The target is a tRNA/rRNA methyltransferase from Actinomycetota; the sequence shown may be one domain of it.

Target sequence: MPRTPRISTRNASFQQWQALLGNRTKRQQRGEFLVQGVRPISLAVQHGWEIRTLLIADTHGMSRWARELTQSSDAPRALVAAELMAELGGKDEETPELLAVVGLPADDLTRIPVRPEQLVVVFDRPATPGNVGTLIRSADAFGAAAVIVTGHAADPYDPRAVRASTGSLFAVPVVRAPSHREVLEWVGALPVRMQLLGTDERGPADIADHDLTGPTLLAIGNETHGLSAAWREACDEMVRIPIVGAASSLNAAAAGTVALYEAARQRRRG

Starting design, an 80-residue minibinder: GIDELAEEIKEEVRRSADPYGPESIQLENDYMDFVDAYRIYSRLRARGTATPKDRAFYLRIKRRYADLLPEWARNDPLSR

Predicted complex (target, then binder):
């Protein structure tokens, strides 16, 4: 009978898990990432994600939720010394009760469900994992079919992005694409005709005055300079989110959230 | 030229200590934004379809990244 391994030193297994936190190349090579906490792991299970290993803090007094999750899962387990679990956890956070090694989904745009009232958001070349996670959360909240991250960009599977998504990473399809070209090819193959709208602080039209009820791809620019020239050329129209005050523009994830809210607002009956 | 600049920056980022860190992402994106703008505007010029708005956009991108660009890119023929 195989026994649950106990990890009490910084052995090869621990080092592999630790590498997943800070090393995107390792996440890509192994096809996996770390998920922290009972609620995010439960959402991963609920949405059919592959749990490859459950890491359980070797402590007394596991919470009922953590116990139920571990008892209901067939995933291989490891008991990990509390101090090592703390090293795998986020800075300034309590030692996690649970971590999971979770398989990465394919970077395949065909995973995105096709809907008659399609809404997809593109985040072009984000540099900050927190903004990626926040946009994923907003996309889930406002009913987007997917988030597509284009270009050389922060990784949605970075622990900071995973945390910022508050579980939405597992609920809404997130696909990484090398460039706008792959996205345009995918759009062109769809059975619905999508309008491609970019956000720009200098856009000619208020987003509130633009019809967002039909199939729409919303392209959100990065933190520093907005949309790339390539995406600006690809978009059918540029829209703005009017602001007042001292700031010249919104944070990129905030802009995406406002755009997603406006689309959802227009699509609500009532 | 422009293709060599694109390859040089991607290689520099790939060889850095953290190719996917915020600084590396920003560096590659800034250069490739210029590269893409150059390629787009060059194509429009070659087809005879470039508008004054296309030129103004290209020049804005050049000004934005001026401190990063090599001398030949700052003095390129498309700007004249």
């Amino acid at each position: 009978m195989p026994r649950t391994p106990r990890i009490s030193t910084r052995n090869a297994s621990f080092q592999q898990w630790q590498a997943l936190l800070g090393n995107r190349t390792k996440r890509q090579q192994r096809g996996e990432f770390l998920v922290q906490g009972v609620r995010p792991i439960s959402l991963a299970v609920q949405h059919g994600w592959e749990i490859r290993t459950l890491l359980i803090a070797d402590t007394h007094g596991m919470s009922r939720w953590a116990r139920e999750l571990t008892q209901s899962s067939d995933a291989p387990r490891a008991l990990v010394a509390a101090e090592l679990m703390a090293e795998l956890g986020g800075k300034d956070e309590e030692t996690p009760e649970l971590l999971a090694v979770v398989g990465l989904p394919a970077d395949d745009l065909t995973r995105i469900p096709v809907r008659p009232e399609q809404l997809v958001v593109v985040f072009d070349r984000p540099a900050t994992p927190g903004n990626v996670g926040t946009l994923i959360r907003s996309a889930d909240a406002f009913g987007a079919a997917a988030v597509i991250v284009t270009g050389h960009a922060a990784d949605p599977y970075d622990p900071r992005a995973v945390r910022a998504s508050t579980g939405s990473l597992f609920a809404v399809p997130v696909v990484r694409a090398p460039s706008h070209r792959e996205v345009l090819e995918w759009v062109g193959a769809l059975p619905v005709r999508m309008q491609l709208l970019g956000t720009d602080e200098r856009g000619p039209a208020d987003i509130a005055d633009h019809d967002l009820t039909g199939p729409t791809l919303l392209a959100i620019g990065n933190e520093t300079h907005g949309l790339s020239a390539a995406w600006r050329e690809a978009c059918d129209e540029m829209v703005r989110i009017p602001i007042v005050g001292a700031a010249s523009s919104l944070n990129a994830a905030a802009a995406g959230t406002v755009a997603l809210y406006e689309a959802a607002r227009q699509r609500r009956r009532g | 030229g422009i293709d060599e600049l694109a390859e040089e920056i991607k290689e520099e980022v790939r060889r850095s200590a953290d190719p996917y860190g915020p600084e590396s992402i920003q560096l590659e994106n800034d250069y490739m934004d210029f590269v893409d703008a150059y390629r787009i505007y060059s194509r429009l010029r070659a087809r005879g379809t470039a508008t004054p708005k296309d030129r103004a956009f290209y020049l804005r991108i050049k000004r934005r990244y001026a401190d990063l660009l090599p001398e030949w890119a700052r003095n390129d023929p498309l700007s004249r």

All structures and all verdicts on binding below come from computation; none has been measured in a laboratory.

The first design carries the substitution Q26Y on the starting binder, which serves as the current lead. Q26 lies in the binder's helix 2, where it packs against target T224 and hydrogen-bonds to it. The substitution is computed to be neutral, so the lead keeps Q26. In the model, Y26 still packs on T224 and adds contact with target A127, but the hydrogen bond is gone; nearby, binder N29 gains one to the backbone of target H152. Extra aromatic surface may roughly offset the lost polar contact.

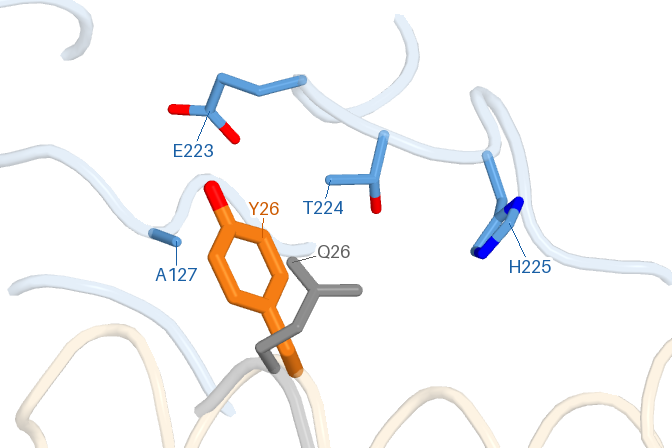
Close-up of Q26Y, with the old side chain in gray, the new one in orange and target residues, including A127 and T224, in blue. Each close-up shows one of several predicted models, with close polar atoms joined by dashes; only those that persist from model to model count as bonds in the text.

The next design tests D33E, also in helix 2. D33 forms a salt bridge with target R125, and its side chain hydrogen-bonds to the backbone of target A229. The substitution is computed to be unfavorable, and the lead is unchanged. No binding arrangement is predicted with confidence, so the contacts of E33 cannot be read. Since glutamate keeps the negative charge, charge alone does not explain the result; the longer side chain may fit less well.

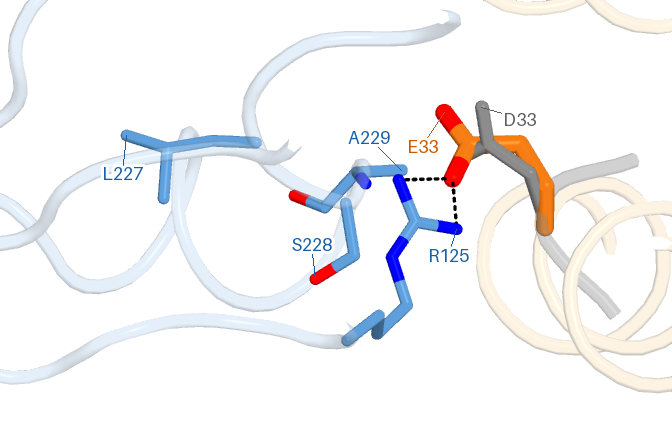
Close-up of D33E beside target residues R125 and A229.

D36M is made one helical turn further along helix 2. D36 only grazes target A229 and A230 in the current lead. The substitution is computed to be strongly unfavorable and is not carried forward. Again the model settles on no reliable arrangement, so there are no new contacts to interpret. Methionine replaces a charged side chain with an uncharged, greasy one, which may suit this spot poorly, although the slight contacts of D36 do not account for so large an effect.

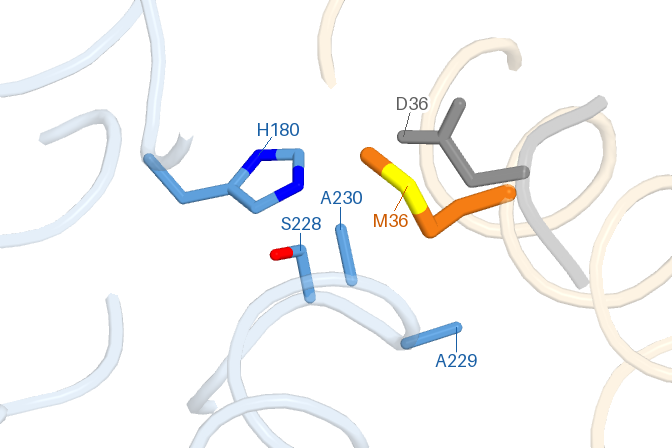
Close-up of D36M, laid onto the earlier design's pose, near target residues A229 and A230.

Another design combines Y20E and N29E. Y20 sits in the loop before helix 2 and packs on target R24 and H152. N29, in helix 2, packs on target R125 and hydrogen-bonds with it twice, once through the binder's own backbone and once from its side chain to the backbone of R125. Together the substitutions are computed to be strongly unfavorable, and the lead stands. The predicted placement is too uncertain to show what either glutamate touches. Both bring negative charge close to target arginines, so simple charge attraction is evidently not enough here, and the pair cannot be separated.

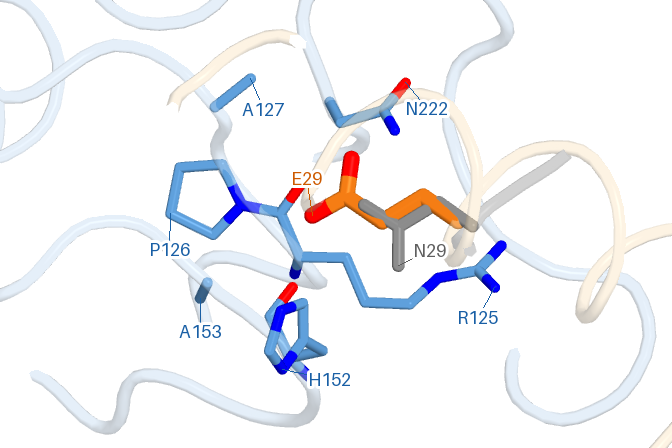
Close-up of N29E, laid onto the earlier design's pose, near target residues R125 and H152.

V13A moves attention to helix 1, where V13 makes slight contact with target H152. The substitution is computed to be unfavorable, leaving the lead as it was. No dependable position for the binder emerges. Alanine is smaller and offers less greasy surface, but the original contact is so slight that the interface does not explain the loss.

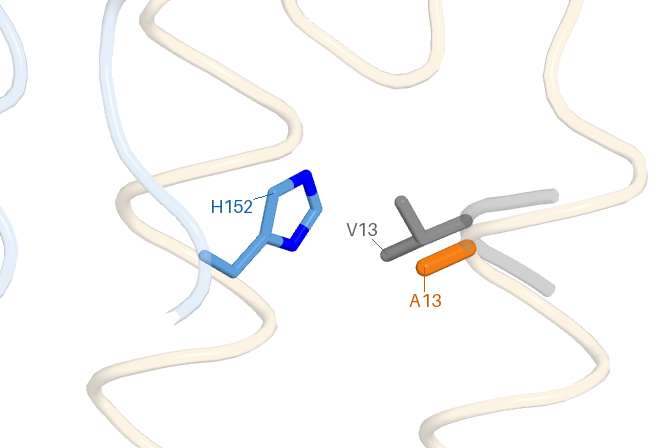
Close-up of V13A near target residue H152.

I25V and N29P are then introduced together in helix 2. I25 packs on target A127, H152, A153 and A154, while N29 holds the contacts with target R125 described above. The combination is computed to be unfavorable, and neither substitution is kept. The model gives no trustworthy contacts for V25 or P29. Proline tends to disrupt helices, which may contribute, but the smaller V25 arrives at the same time and its share is unknown.

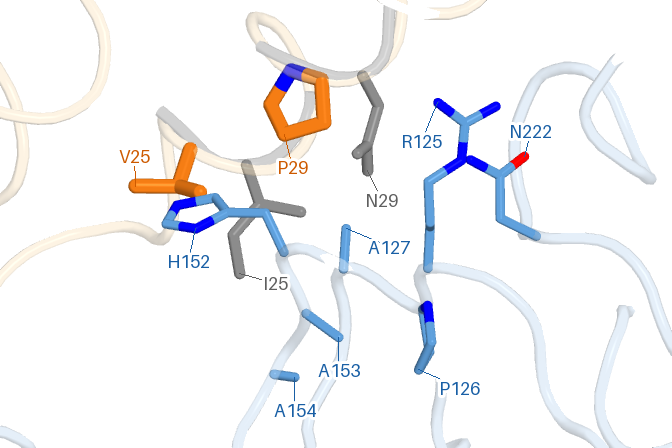
Close-up of I25V and N29P, laid onto the earlier design's pose, near target residues R125, H152 and A153.

Y20D and I25R form the next pair. Y20 packs on target R24 and H152 from its loop; I25 packs on target A127, H152, A153 and A154 from helix 2. The pair is computed to be strongly favorable, and the design carrying both becomes the current lead. D20 stays against R24 and hydrogen-bonds to target T25 and H152. R25 keeps its packing on H152, A153 and A154, and its side chain hydrogen-bonds to the backbone of A127. Elsewhere, binder E28 gains a hydrogen bond to H152, and N29 packs on H152 and hydrogen-bonds to its backbone, while P19 loses its backbone hydrogen bond to H152. The likely gain is in polar contacts, though this design does not divide the credit between the two substitutions.

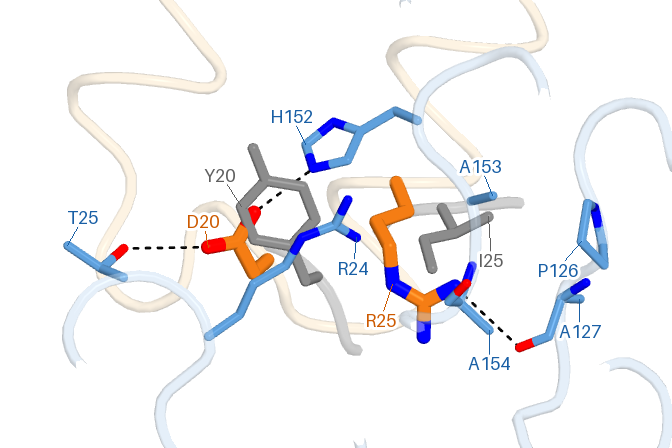
Close-up of Y20D and I25R with target residues R24, T25, A127 and H152.

On this new lead, which carries D20 and R25, the substitution E28N is tried in helix 2. E28 packs on target H152 and hydrogen-bonds to it. The substitution is computed to be strongly unfavorable, and E28 stays. The binder shifts to a different pose in which N28 packs on target H225 instead. Asparagine is shorter and uncharged, so it may be unable to replace what glutamate does at H152.

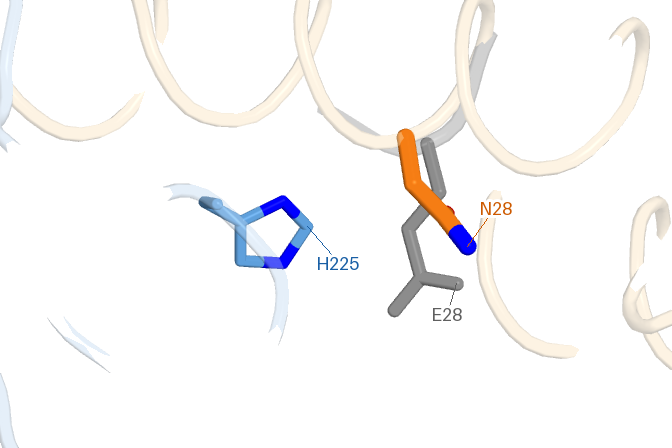
Close-up of E28N, with the old binder laid onto the new pose, near target residue H225.

R43H and R60N are paired next. R43, in helix 2, forms a salt bridge with target E233; R60, in helix 3, lies near target R202, which has the same charge. The pair is computed to be unfavorable, and the lead is retained. The pose changes: H43 now packs on target P178 and E182 and hydrogen-bonds to E182, while N60 has no lasting contact with the target. Histidine is usually a weaker positive partner than arginine, so losing the bridge to E233 may matter, but the effect of N60 cannot be split off.

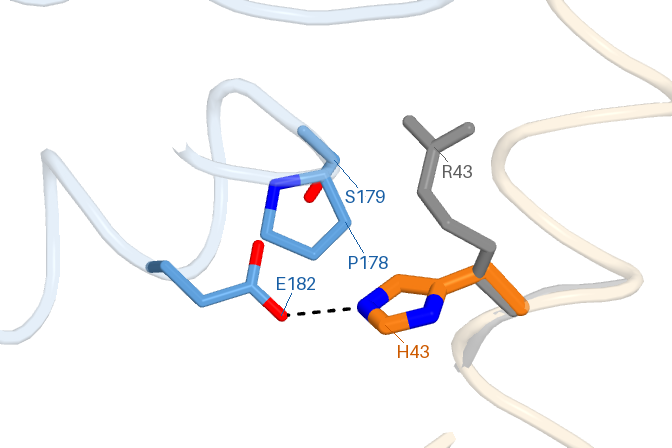
Close-up of R43H, with the old binder laid onto the new pose, near target residues P178 and E182.

R25L and F34Y follow, both in helix 2. R25 packs on target H152, A153 and A154 and hydrogen-bonds to the backbone of A127, whereas F34 makes no steady contact with the target. Together they are computed to be strongly unfavorable, and the lead does not change. L25 still packs on H152 and A153 but loses A154 and the hydrogen bond, and Y34 remains without a steady contact. Binder Q26 gains packing on T224 and N29 gains a backbone hydrogen bond to R125, yet N29 no longer packs on H152. Leucine cannot make a side-chain hydrogen bond, a plausible part of the loss.

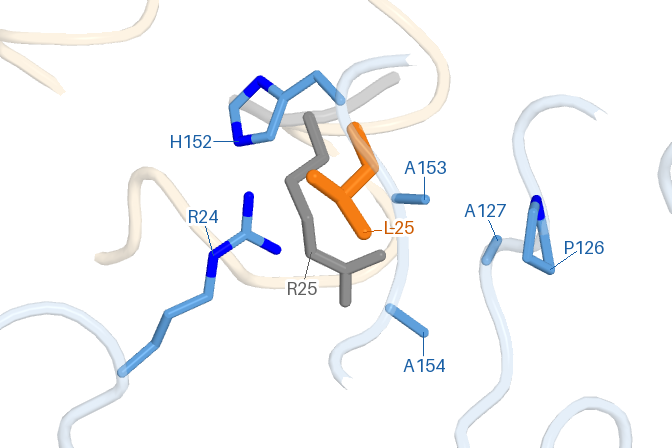
Close-up of R25L near target residues A127, H152 and A153.

A different change at the same position, R25E, comes with I40L. R25 has the contacts just described; I40, further along helix 2, packs on target A229 and E233. The pair is computed to be strongly unfavorable, so both original residues remain. No contacts can be assigned reliably to E25 or L40. Position 25 goes from positive to negative, which may be poorly tolerated, but the change at 40 is not tested separately.

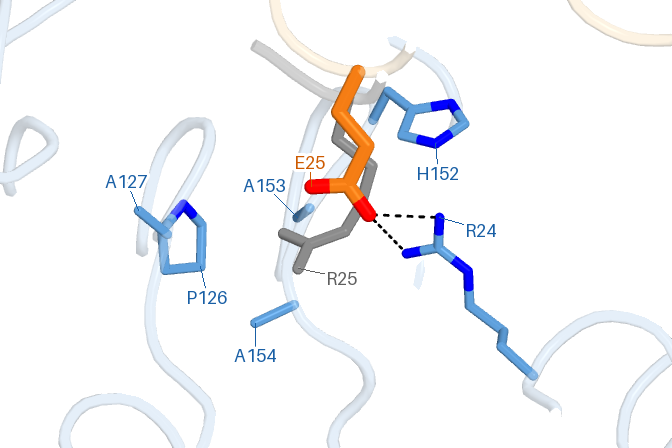
Close-up of R25E near target residues A127, H152 and A153.

D36I and R60K are combined in another design. D36 packs on target A230 in the current lead, and R60 again lies near the like-charged R202. This pair is computed to be strongly unfavorable and is set aside. The model offers no clear arrangement for either new side chain. K60 keeps the positive charge of R60, while I36 removes a negative one; like methionine earlier, isoleucine puts a greasy side chain at position 36, which may be the greater problem.

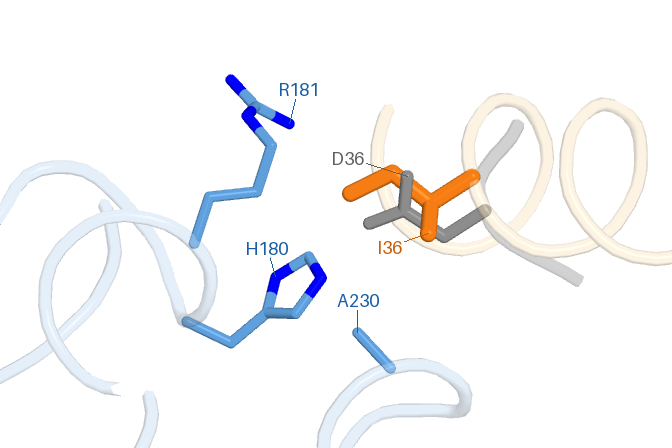
Close-up of D36I near target residues R181 and A230.

R60Y and R64K are both placed in helix 3. R60 is the residue close to target R202, and R64 packs on target H225. The combination is computed to be unfavorable, and the lead holds. K64 still packs on H225, while Y60 finds no steady contact. At a distance from both changes, R25 loses its contact with A154 and I40 its packing on A229. These losses fit a weaker interface, but the contacts do not show what causes them.

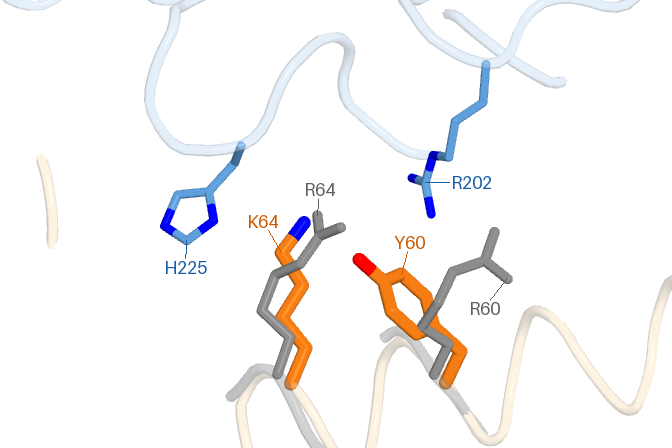
Close-up of R60Y and R64K near target residues R202 and H225.

R25L is also made on its own. As before, R25 packs on target H152, A153 and A154, with a side-chain hydrogen bond to the backbone of A127. Alone, the substitution is computed to be strongly unfavorable, and R25 stays in the lead. L25 keeps only H152 and A153. Two backbone hydrogen bonds appear, from P19 to H152 and from N29 to R125, without rescuing the design. This isolates the cost of leucine here, probably because it lacks arginine's polar, charged end.

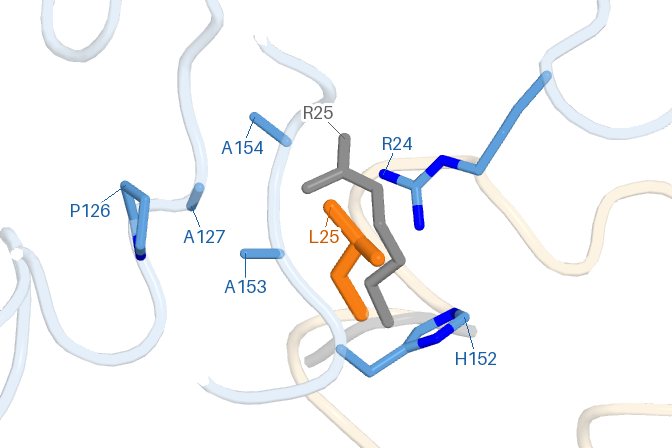
Close-up of R25L as a single substitution near target residues A127, H152 and A153.

D20T tests the loop position by itself. D20 packs on target R24 and hydrogen-bonds to target T25 and H152. The substitution is computed to be strongly unfavorable, and D20 is kept. The pose is different, and T20 has no steady contact with the target. Threonine is polar but uncharged, so it may lack the attraction that aspartate can have for R24.

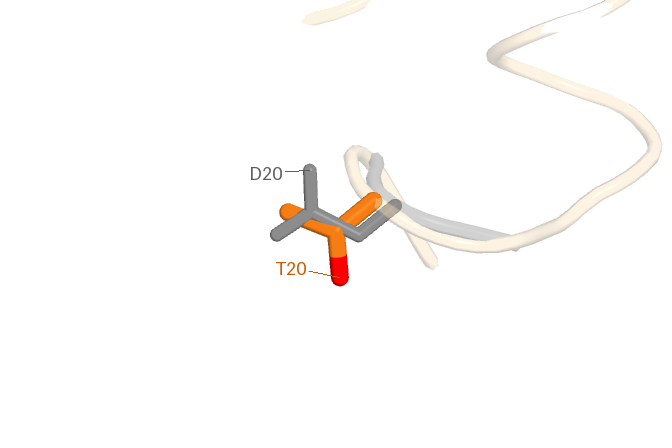
Close-up of D20T, with the old binder laid onto the new pose and no target residue close enough to be drawn.

L44K changes a helix 2 residue that has no steady contact with the target. The substitution is computed to be favorable, and it joins D20 and R25 in the current lead. K44 forms a salt bridge with target E233. In exchange, R43 gives up its own salt bridge with E233, and I40 loses its packing on A229. The positive charge of lysine suits the acidic E233, although the bridge is handed from one residue to another rather than simply added.

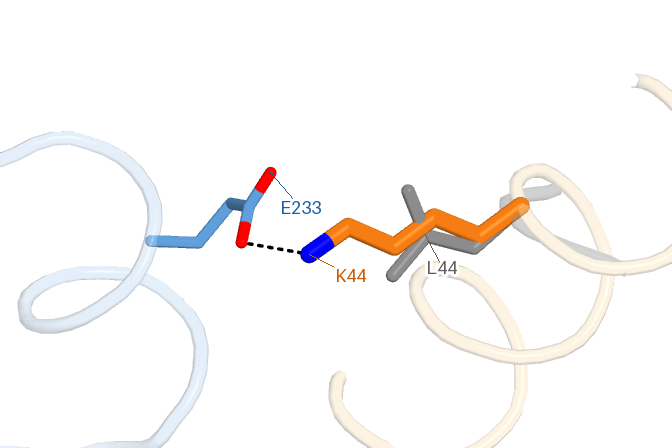
Close-up of L44K near target residue E233.

The best design overall therefore carries Y20D, I25R and L44K, and against the starting design it is computed to be strongly favorable.

Final design: GIDELAEEIKEEVRRSADPDGPESRQLENDYMDFVDAYRIYSRKRARGTATPKDRAFYLRIKRRYADLLPEWARNDPLSR

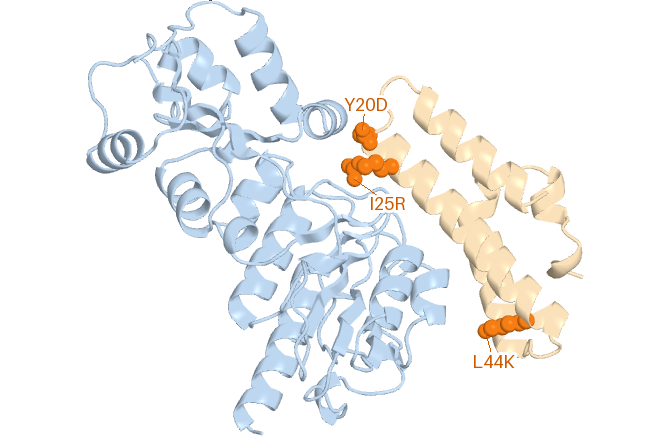
The whole final complex, with the target in pale blue, the binder in pale orange and the side chains that differ from the start shown as orange spheres.

The predictions favor a binder whose helix 2 and preceding loop offer charged and polar side chains matched to this surface. At position 20 they favor aspartate, near target R24, T25 and H152; threonine alone is strongly unfavorable, and glutamate fails in a pair with N29E. At 25 they favor arginine over leucine, which is costly even alone. The final model shows R25 packing on H152, A153 and A154 but no longer its hydrogen bond to A127, so that bond may not be the whole reason.

Acids are also favored at 28, 33 and 36, facing H152, R125 and R181 respectively. Size matters as well as charge: asparagine is a poor stand-in for E28, and glutamate for D33. Greasy residues at 36 are best avoided, although one of the two tested came with another change. Keeping N29 is the safer choice, since both replacements failed, each alongside a second substitution.

Near target E233, a positive side chain is favored, with lysine at 44 the clearest case. F57, R64 and Y65 complete the contact surface on helix 3, but F57 and Y65 were never varied, and R64 only together with R60. The changes at 60 also came in pairs, so whether its nearness to R202 is harmful remains open.